The site on this target, a DUF6894 domain-containing protein from an unclassified Methylobacterium, poses a mixed chemical problem. Leucines and alanines on its strands and helices offer nonpolar surface, while nearby arginines, aspartates and backbone groups need polar partners if they are buried. The binder is an antibody Fv. All structures and binding outcomes here are computational estimates, and none has been measured.

Target sequence: MADPGTAAGAKLRLYFDLTDGQTILRDEEGVEVTDLDHALAEADAVLGELHGYEVGWSLVIRDQAGAVLAQLPVRP

Starting design: VH: QVQLQQSGAELVRPGTSVKISCKASGYSFTSYMIGWVKQRPGHGLEWIGDIFPYNDFINYNEKFKGKATLTADTSSSTAYMQLSSLTSEDSAVYFCATPTLDGDYWGQGTTLTVSS VL: DIQMTQSSSSFSVSLGDRTTITCKASEDILYFLAWFQQKPGNAPRLLISGADTLHTGVPSRFSGSGSGKDYTLSITSLQTEDVATYYCQQNSKLPPTFGGGTKLEIK

Predicted starting complex, target first:
């Protein structure tokens, strides 16, 4: 998404879902981030707090259209 | 100038396999998922699956599990889709596509014709 | 799977007119709805994401609206370059699914 007024400081809203391939725990609100690195840092923070999830779960980063930009397994 | 360049049209016999390539340039290939879409005349668009080249995580539409196999080669920045046990139902145009933060990019399409 | 239904397969419209294309989901997809334009021989082109957000470079005569299960794409002041097939897509649940498409033609 282009910011028509400025190039700097643009915000993105990305969505951080959890899934095991059958169940989807949707992030309905989303998180404002400044870029993909910020989104990955947010993802790493969430992954570090996800204790008790079994193998097969992953974190899915989506854009506003719902397109999956990245997918990271939750813990080995 | 992001580009997804797909391999050329294929004419193949039923029961065989085909491997379609999608070579990416102009962006970081490993940073984004890349997906595959089937289009048959009169049947619209169907999502087949996607792959994250960084870690090879793959999602398949259950309809295409066993039919399609997705791989990615980071050294050549190329995604591949193999279609197996081909039938006339597999005749279609196949697109690769990558939704990125900077844009939504699609390959030019690869026409597959499975003839008996 | 979530079914996406576009009730009209084609419309004939006059240049300069306003038209709308509708898309209905079989279940609530919130706002995870995109609209694509496709011309013969080309790949689809993203027009709108998040139901109402215009993609960069898309003319402002395109707009989207809707919520829940019901969504619309509006084109005001139809131009010749708008002759195409339009698809909606949900990406609320895997697998993402597309509507059957709506072809716009000039009267």
């Amino acid at each position: 998404m282009a910011d028509p007024g400025t190039a700097a400081g643009a915000k993105l809203r990305l969505y951080f879902d959890l899934t095991d391939g059958q169940t989807i725990l949707r992030d309905e609100e989303g998180v404002e981030v400044t870029d993909l690195d910020h989104a990955l840092a947010e993802a790493d923070a969430v992954l570090g707090e996800l204790h008790g999830y079994e193998v097969g779960w992953s974190l899915v980063i989506r854009d506003q259209a719902g397109a999956v930009l990245a997918q990271l397994p939750v813990r080995p | 100038q992001v580009q997804l360049q797909q391999s050329g049209a294929e004419l193949v016999r039923p029961g065989t396999s085909v491997k379609i390539s999608c070579k990416a340039s102009g962006y970081s290939f490993t940073s984004y998922m890349i997906g595959w879409v089937k289009q048959r005349p009169g049947h619209g668009l169907e999502w087949i699956g996607d792959i994250f080249p960084y870690n090879d995580f793959i999602n398949y539409n259950e309809k295409f599990k066993g039919k399609a196999t997705l791989t990615a080669d980071t050294s050549s920045s190329t995604a591949y889709m193999q279609l197996s046990s081909l039938t006339s139902e597999d005749s279609a145009v196949y697109f690769c596509a990558t939704p990125t933060l900077d844009g939504d990019y699609w390959g030019q399409g690869t026409t597959l014709t499975v003839s008996s | 799977d979530i079914q996406m239904t576009q009730s009209s397969s084609s419309f004939s419209v006059s240049l300069g007119d306003r038209t709308t294309i509708t898309c209905k989901a079989s279940e609530d997809i919130l706002y995870f709805l995109a609209w694509f334009q496709q011309k013969p021989g080309n790949a689809p082109r993203l027009l709108i994401s998040g139901a109402d957000t215009l993609h960069t470079g898309v003319p402002s005569r395109f707009s989207g609206s809707g919520s829940g299960k019901d969504y619309t794409l509006s084109i005001t002041s139809l131009q010749t370059e708008d002759v195409a097939t339009y698809y909606c897509q949900q990406n609320s649940k895997l697998p993402p699914t597309f509507g059957g498409g709506t072809k716009l033609e000039i009267k």

Numbering runs sequentially along each chain. Binder residues are marked VH or VL, and unmarked residues belong to the target.

Step 1 puts phenylalanine in place of VH Pro99, and the variant is predicted to bind more weakly. The proline rests against Ala67, whereas the phenyl ring only grazes Leu69, and VH Met33 loses Val68. The ring may disturb neighboring packing without adding much of its own. The starting design remains the running best.

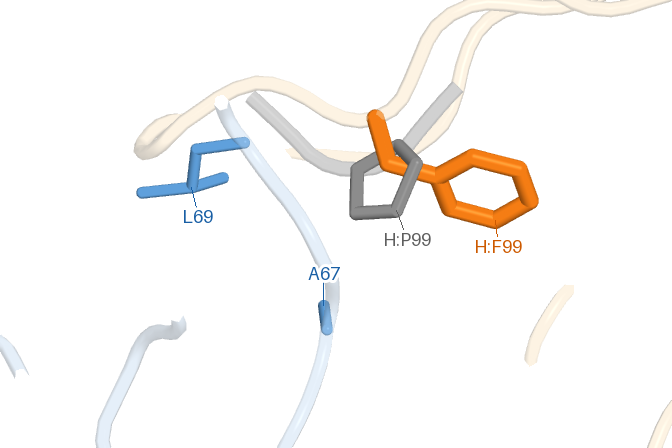
Phenylalanine in place of VH Pro99 near Ala67 and Leu69, with the old side chain gray, the new one orange and target residues blue. These views use one predicted model apiece and draw its polar contacts as dashes; some don't hold up in repeat predictions, and the text doesn't count them.

Step 2 combines asparagine in place of VH Asp50 with glycine in place of VH Asn59. The modelled interaction gets much weaker, and no reliable complex emerges. VH Asp50 only skims Val68, but VH Asn59 hydrogen-bonds to Gln71. Glycine cannot supply that side-chain bond, a plausible cost, though the swaps are not separated.

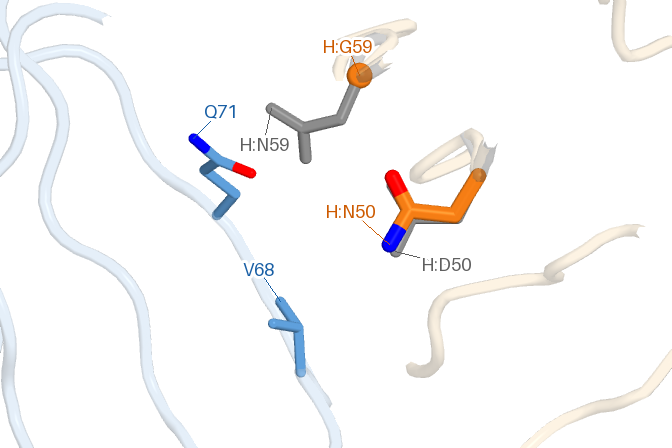
The VH 50 and 59 swaps near Val68 and Gln71, overlaid on the earlier design's pose.

With tyrosine in place of VH Met33 and aspartate in place of VL Phe32, step 3 comes out far behind in the prediction, without a dependable pose. The methionine lies along Val68 to Gln71 and shares a backbone hydrogen bond with Leu69, while the phenylalanine covers Arg26 and Gly66. A stiff ring may fit the strand poorly, and aspartate offers little covering surface.

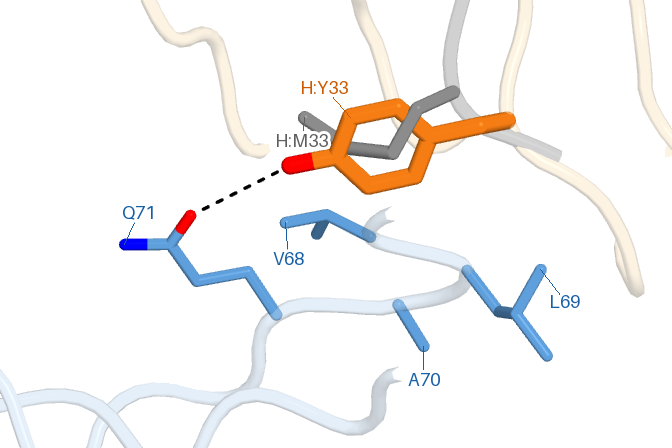
Tyrosine in place of VH Met33, with Val68, Leu69, Ala70 and Gln71.

Step 4, serine in place of VH Asn55 and isoleucine in place of VH Leu101, is a poorer predicted binder. Serine keeps the hydrogen bond to the Gln71 backbone. Isoleucine retains Leu12 but exchanges Leu36 and Leu69 for Asp35. The pose shifts, and Leu69 gains VH Pro99 while losing VH Tyr32. Branching closer to the backbone may suit this leucine cluster less well.

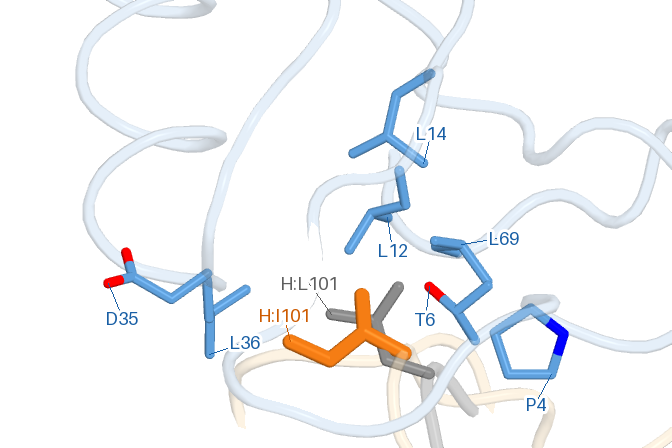
Isoleucine in place of VH Leu101, with target residues including Leu12, Asp35, Leu36 and Leu69.

In step 5, arginine in place of VH Asn55 and isoleucine in place of VL Ser49 are computed to be strongly unfavorable, leaving the placement uncertain. The original residues bond to the Gln71 backbone and sit against Ala65, respectively. Either larger replacement could crowd its partner.

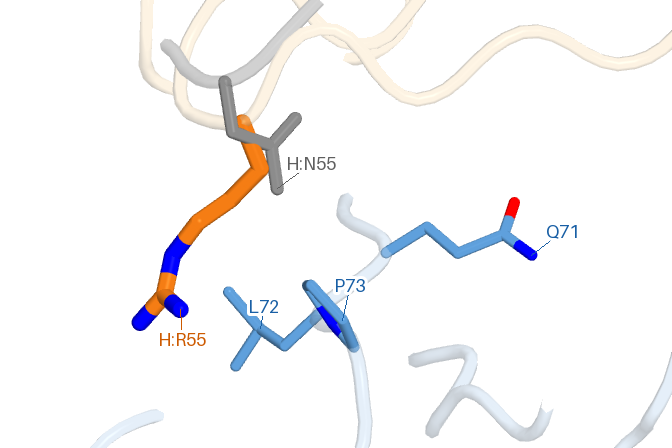
Arginine in place of VH Asn55 near Gln71, Leu72 and Pro73, overlaid on the earlier design's pose.

Step 6 introduces leucine in place of VH Pro99 and histidine in place of VL Leu30, and predicted binding is far weaker. The swaps alter residues that contact Ala67 and Arg26, but with no trustworthy complex, the cause stays unresolved.

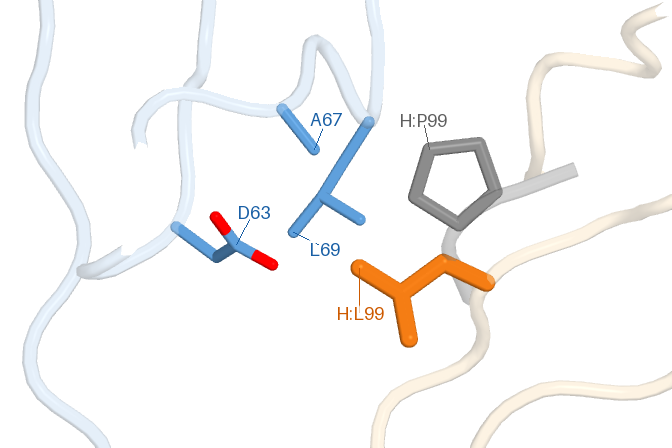
Leucine in place of VH Pro99, with Asp63, Ala67 and Leu69.

Step 7 has tyrosine in place of VH Ser31 and is predicted to bind more tightly. Serine scarcely reaches Leu36 and Leu69, whereas tyrosine settles against Leu36 and Leu40. Its ring probably buries nonpolar helix surface that serine leaves open. This single swap enters the running best.

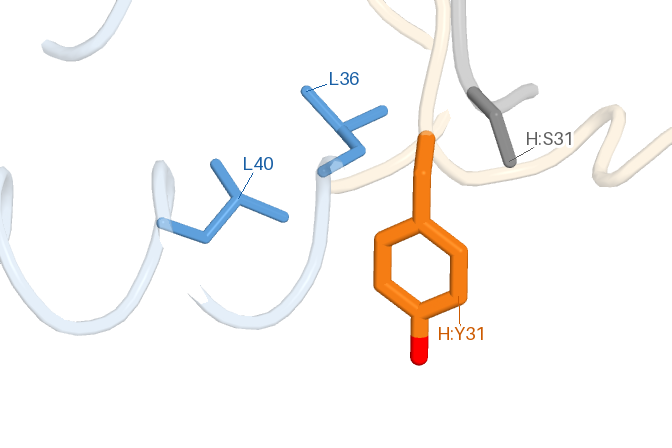
Tyrosine in place of VH Ser31, with Leu36 and Leu40.

Histidine in place of both VH Tyr32 and VH Asn55 makes step 8 a much poorer predicted binder, with no settled pose. The tyrosine lies against Leu36 and Leu69, which a smaller, more polar ring may cover less well. The bond from VH Asn55 to the Gln71 backbone is also at risk.

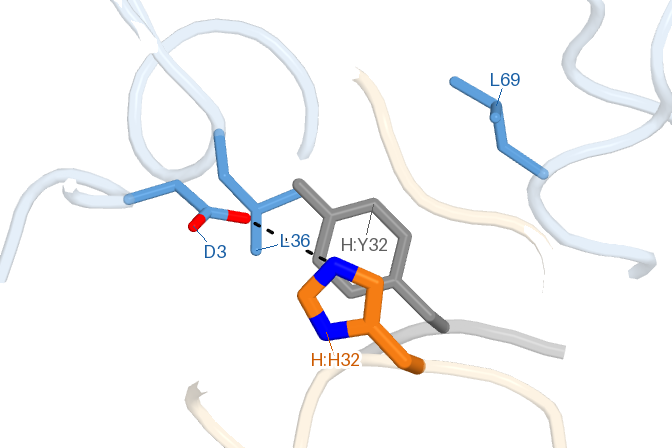
Histidine in place of VH Tyr32, with Asp3, Leu36 and Leu69.

Step 9 pairs asparagine in place of VL Phe32 with phenylalanine in place of VL Gly50, and the modelled interaction weakens. VL Phe32 in the running best spans Arg26, Arg62, Ala65 and Gly66, but asparagine merely brushes Arg26. The new ring, like the glycine, hardly meets Ala65. Arg26 also loses VL Leu30 and its bond to VL Ser92, and VH Leu101 loses Leu14. The added ring apparently cannot compensate for the removed one.

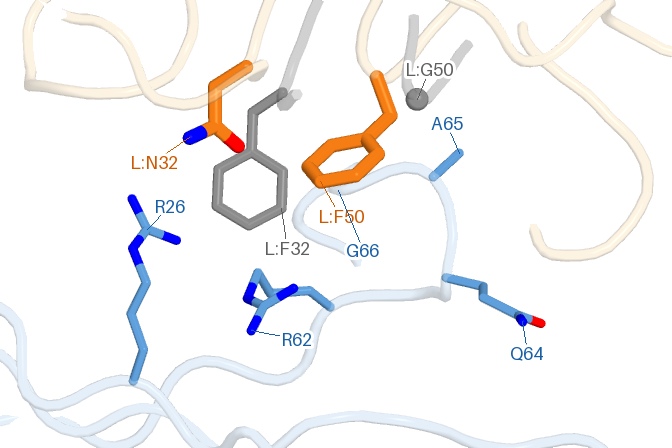
The VL 32 and 50 swaps, with Arg26, Arg62, Gln64, Ala65 and Gly66.

For step 10, leucine in place of VH Phe52 and threonine in place of VH Phe57 put the design far behind in the prediction. The two rings cover Ser58 and Ala70 to Pro73. Leucine makes only glancing contacts, and threonine reaches just Leu72 and Pro73. The pose moves, and despite new contacts with Asp37, Leu40 and the Gln71 backbone, VH Met33 and VH Asn55 lose their hydrogen bonds to the strand. The rings may help keep those bonds aligned.

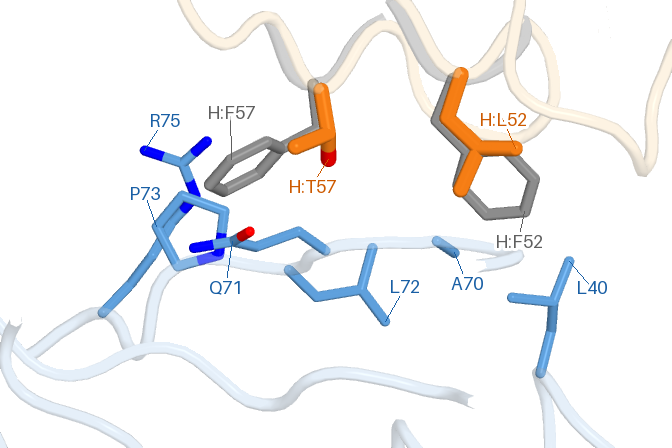
The VH 52 and 57 swaps near Leu40, Ala70 to Pro73 and Arg75, with the old binder overlaid on the new pose.

Step 11, threonine in place of both VH Ser28 and VL Asn91, is computed to be favorable. Neither residue at VH 28 makes lasting target contact, and VL Thr91 keeps the asparagine's hydrogen bond to the Gly66 backbone. Elsewhere, VH Tyr31 now touches and hydrogen-bonds to Asp37. That may account for the gain, though the contacts do not show which swap brings it about. Both are carried forward.

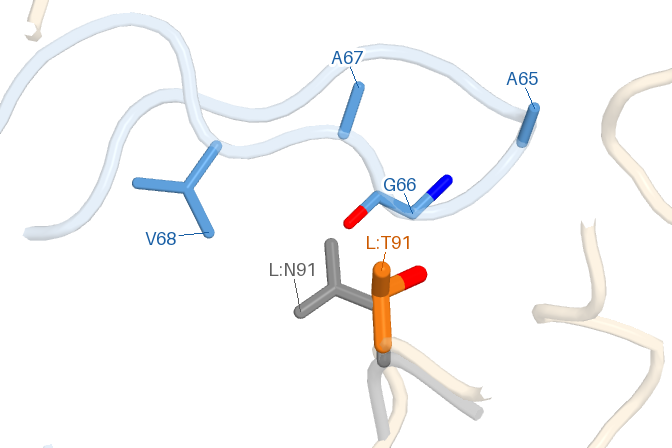
Threonine in place of VL Asn91, with Ala65, Gly66, Ala67 and Val68.

Step 12 uses methionine in place of VL Phe32 and tyrosine in place of VL Ser92, and is predicted to bind more weakly. Methionine keeps Arg26 but gives up Ala65 and Gly66. Tyrosine preserves the backbone bond to Arg26 but replaces serine's side-chain bond with packing. VL Leu30 loses Arg26 and VL Thr91 its bond to Gly66, suggesting that this whole patch loosens.

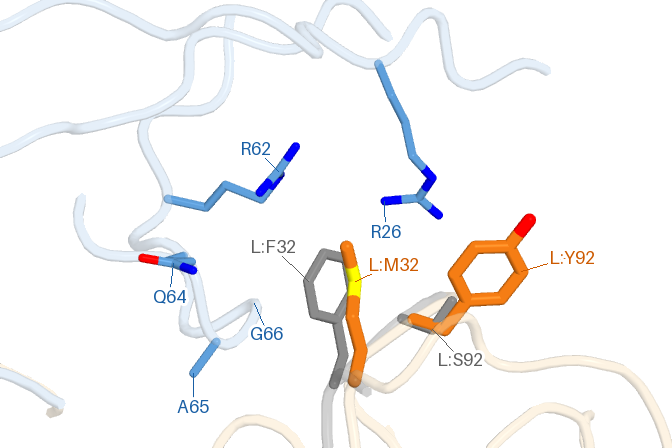
The VL 32 and 92 swaps, with Arg26, Arg62, Gln64, Ala65 and Gly66.

With arginine in place of VH Pro99 and tyrosine in place of VL Ser92, the modelled interaction in step 13 gets much weaker. Arginine rests against Ala67, which the proline by now only grazes. Tyrosine again forfeits the side-chain bond to Arg26, and VL Leu30 again loses that residue. The contacts of VH Met33 with Val68 and VL Phe32 with Ala65 also disappear.

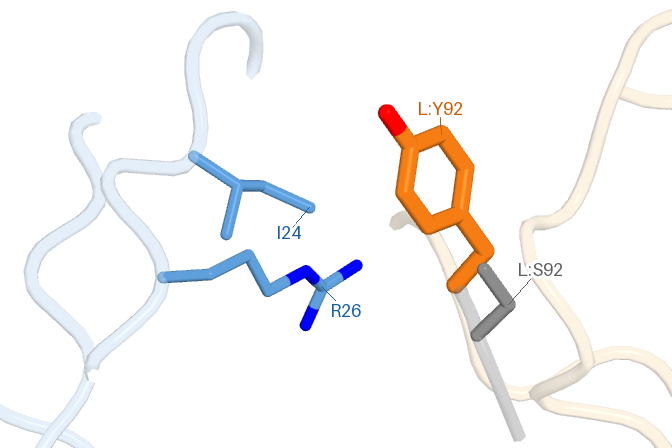
Tyrosine in place of VL Ser92, with Ile24 and Arg26.

Step 14 joins arginine in place of VH Pro99 with leucine in place of VL Thr91, and predicted binding is essentially unchanged. Arginine again meets Ala67, while leucine trades the Gly66 hydrogen bond for nonpolar contact with Gly66 and Ala67. Arginine is thus tolerated in this pairing, which casts suspicion on VL Tyr92 in step 13. Neither swap is kept.

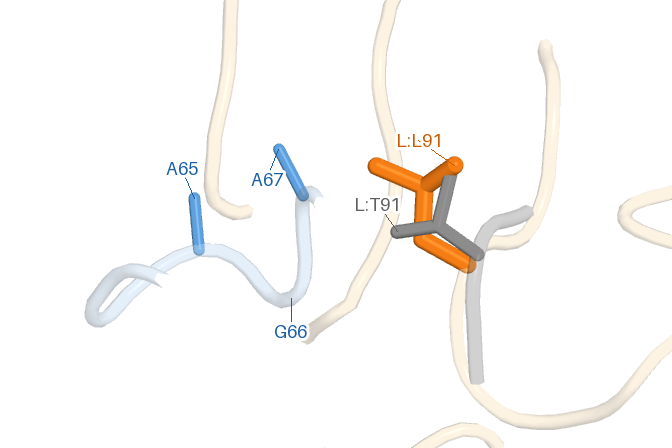
Leucine in place of VL Thr91, with Ala65, Gly66 and Ala67.

Step 15, arginine in place of VH Tyr54 and leucine in place of VL Thr91, comes out ahead in the prediction. Leucine again lies against Gly66 without the hydrogen bond. The tyrosine's contact with Leu72 gives way to a light approach of arginine to Leu40 and Asp44. Attraction to Asp44 is conceivable, but no salt bridge appears, and the contacts do not clearly explain the gain. Both swaps are kept.

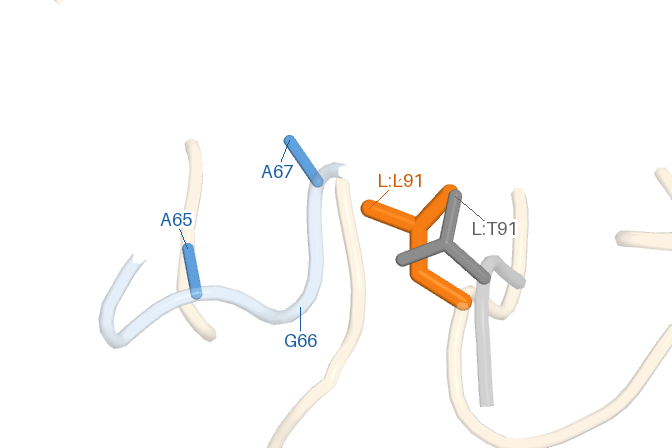
Leucine in place of VL Thr91 beside Ala65, Gly66 and Ala67.

This design is the best overall. It carries VH Thr28, VH Tyr31, VH Arg54 and VL Leu91, has a confidently modelled interface, and is predicted to bind far more tightly than the start.

Final design: VH: QVQLQQSGAELVRPGTSVKISCKASGYTFTYYMIGWVKQRPGHGLEWIGDIFPRNDFINYNEKFKGKATLTADTSSSTAYMQLSSLTSEDSAVYFCATPTLDGDYWGQGTTLTVSS VL: DIQMTQSSSSFSVSLGDRTTITCKASEDILYFLAWFQQKPGNAPRLLISGADTLHTGVPSRFSGSGSGKDYTLSITSLQTEDVATYYCQQLSKLPPTFGGGTKLEIK

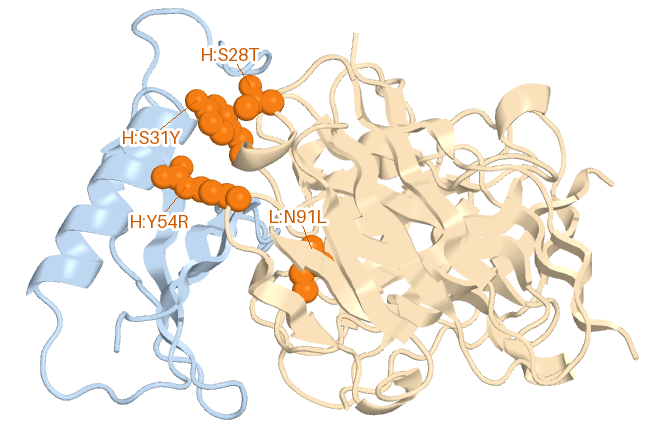
The final complex, with the target pale blue, the binder pale orange and side chains that differ from the start as orange spheres.

The predictions favor broad nonpolar coverage held by a few hydrogen bonds. The target's leucines suit VH Tyr32, VH Leu101 and VH Tyr31, the one gain traced to a single swap. The stretch from Val68 to Pro73 suits flexible VH Met33, rings at VH 52 and 57, and small polar residues at VH 55 and 59 that bond to Gln71. Around Arg26 and Gly66, the models prefer VL Leu30, aromatic VL Phe32 and hydrogen-bonding VL Ser92, while VL 91 accepts threonine or leucine. They disfavor phenylalanine at VH 99 and, on the less certain evidence of paired swaps, removing the aromatic rings at VH 32, 52 and 57 or VL 32, or enlarging VH 55 or VL 92.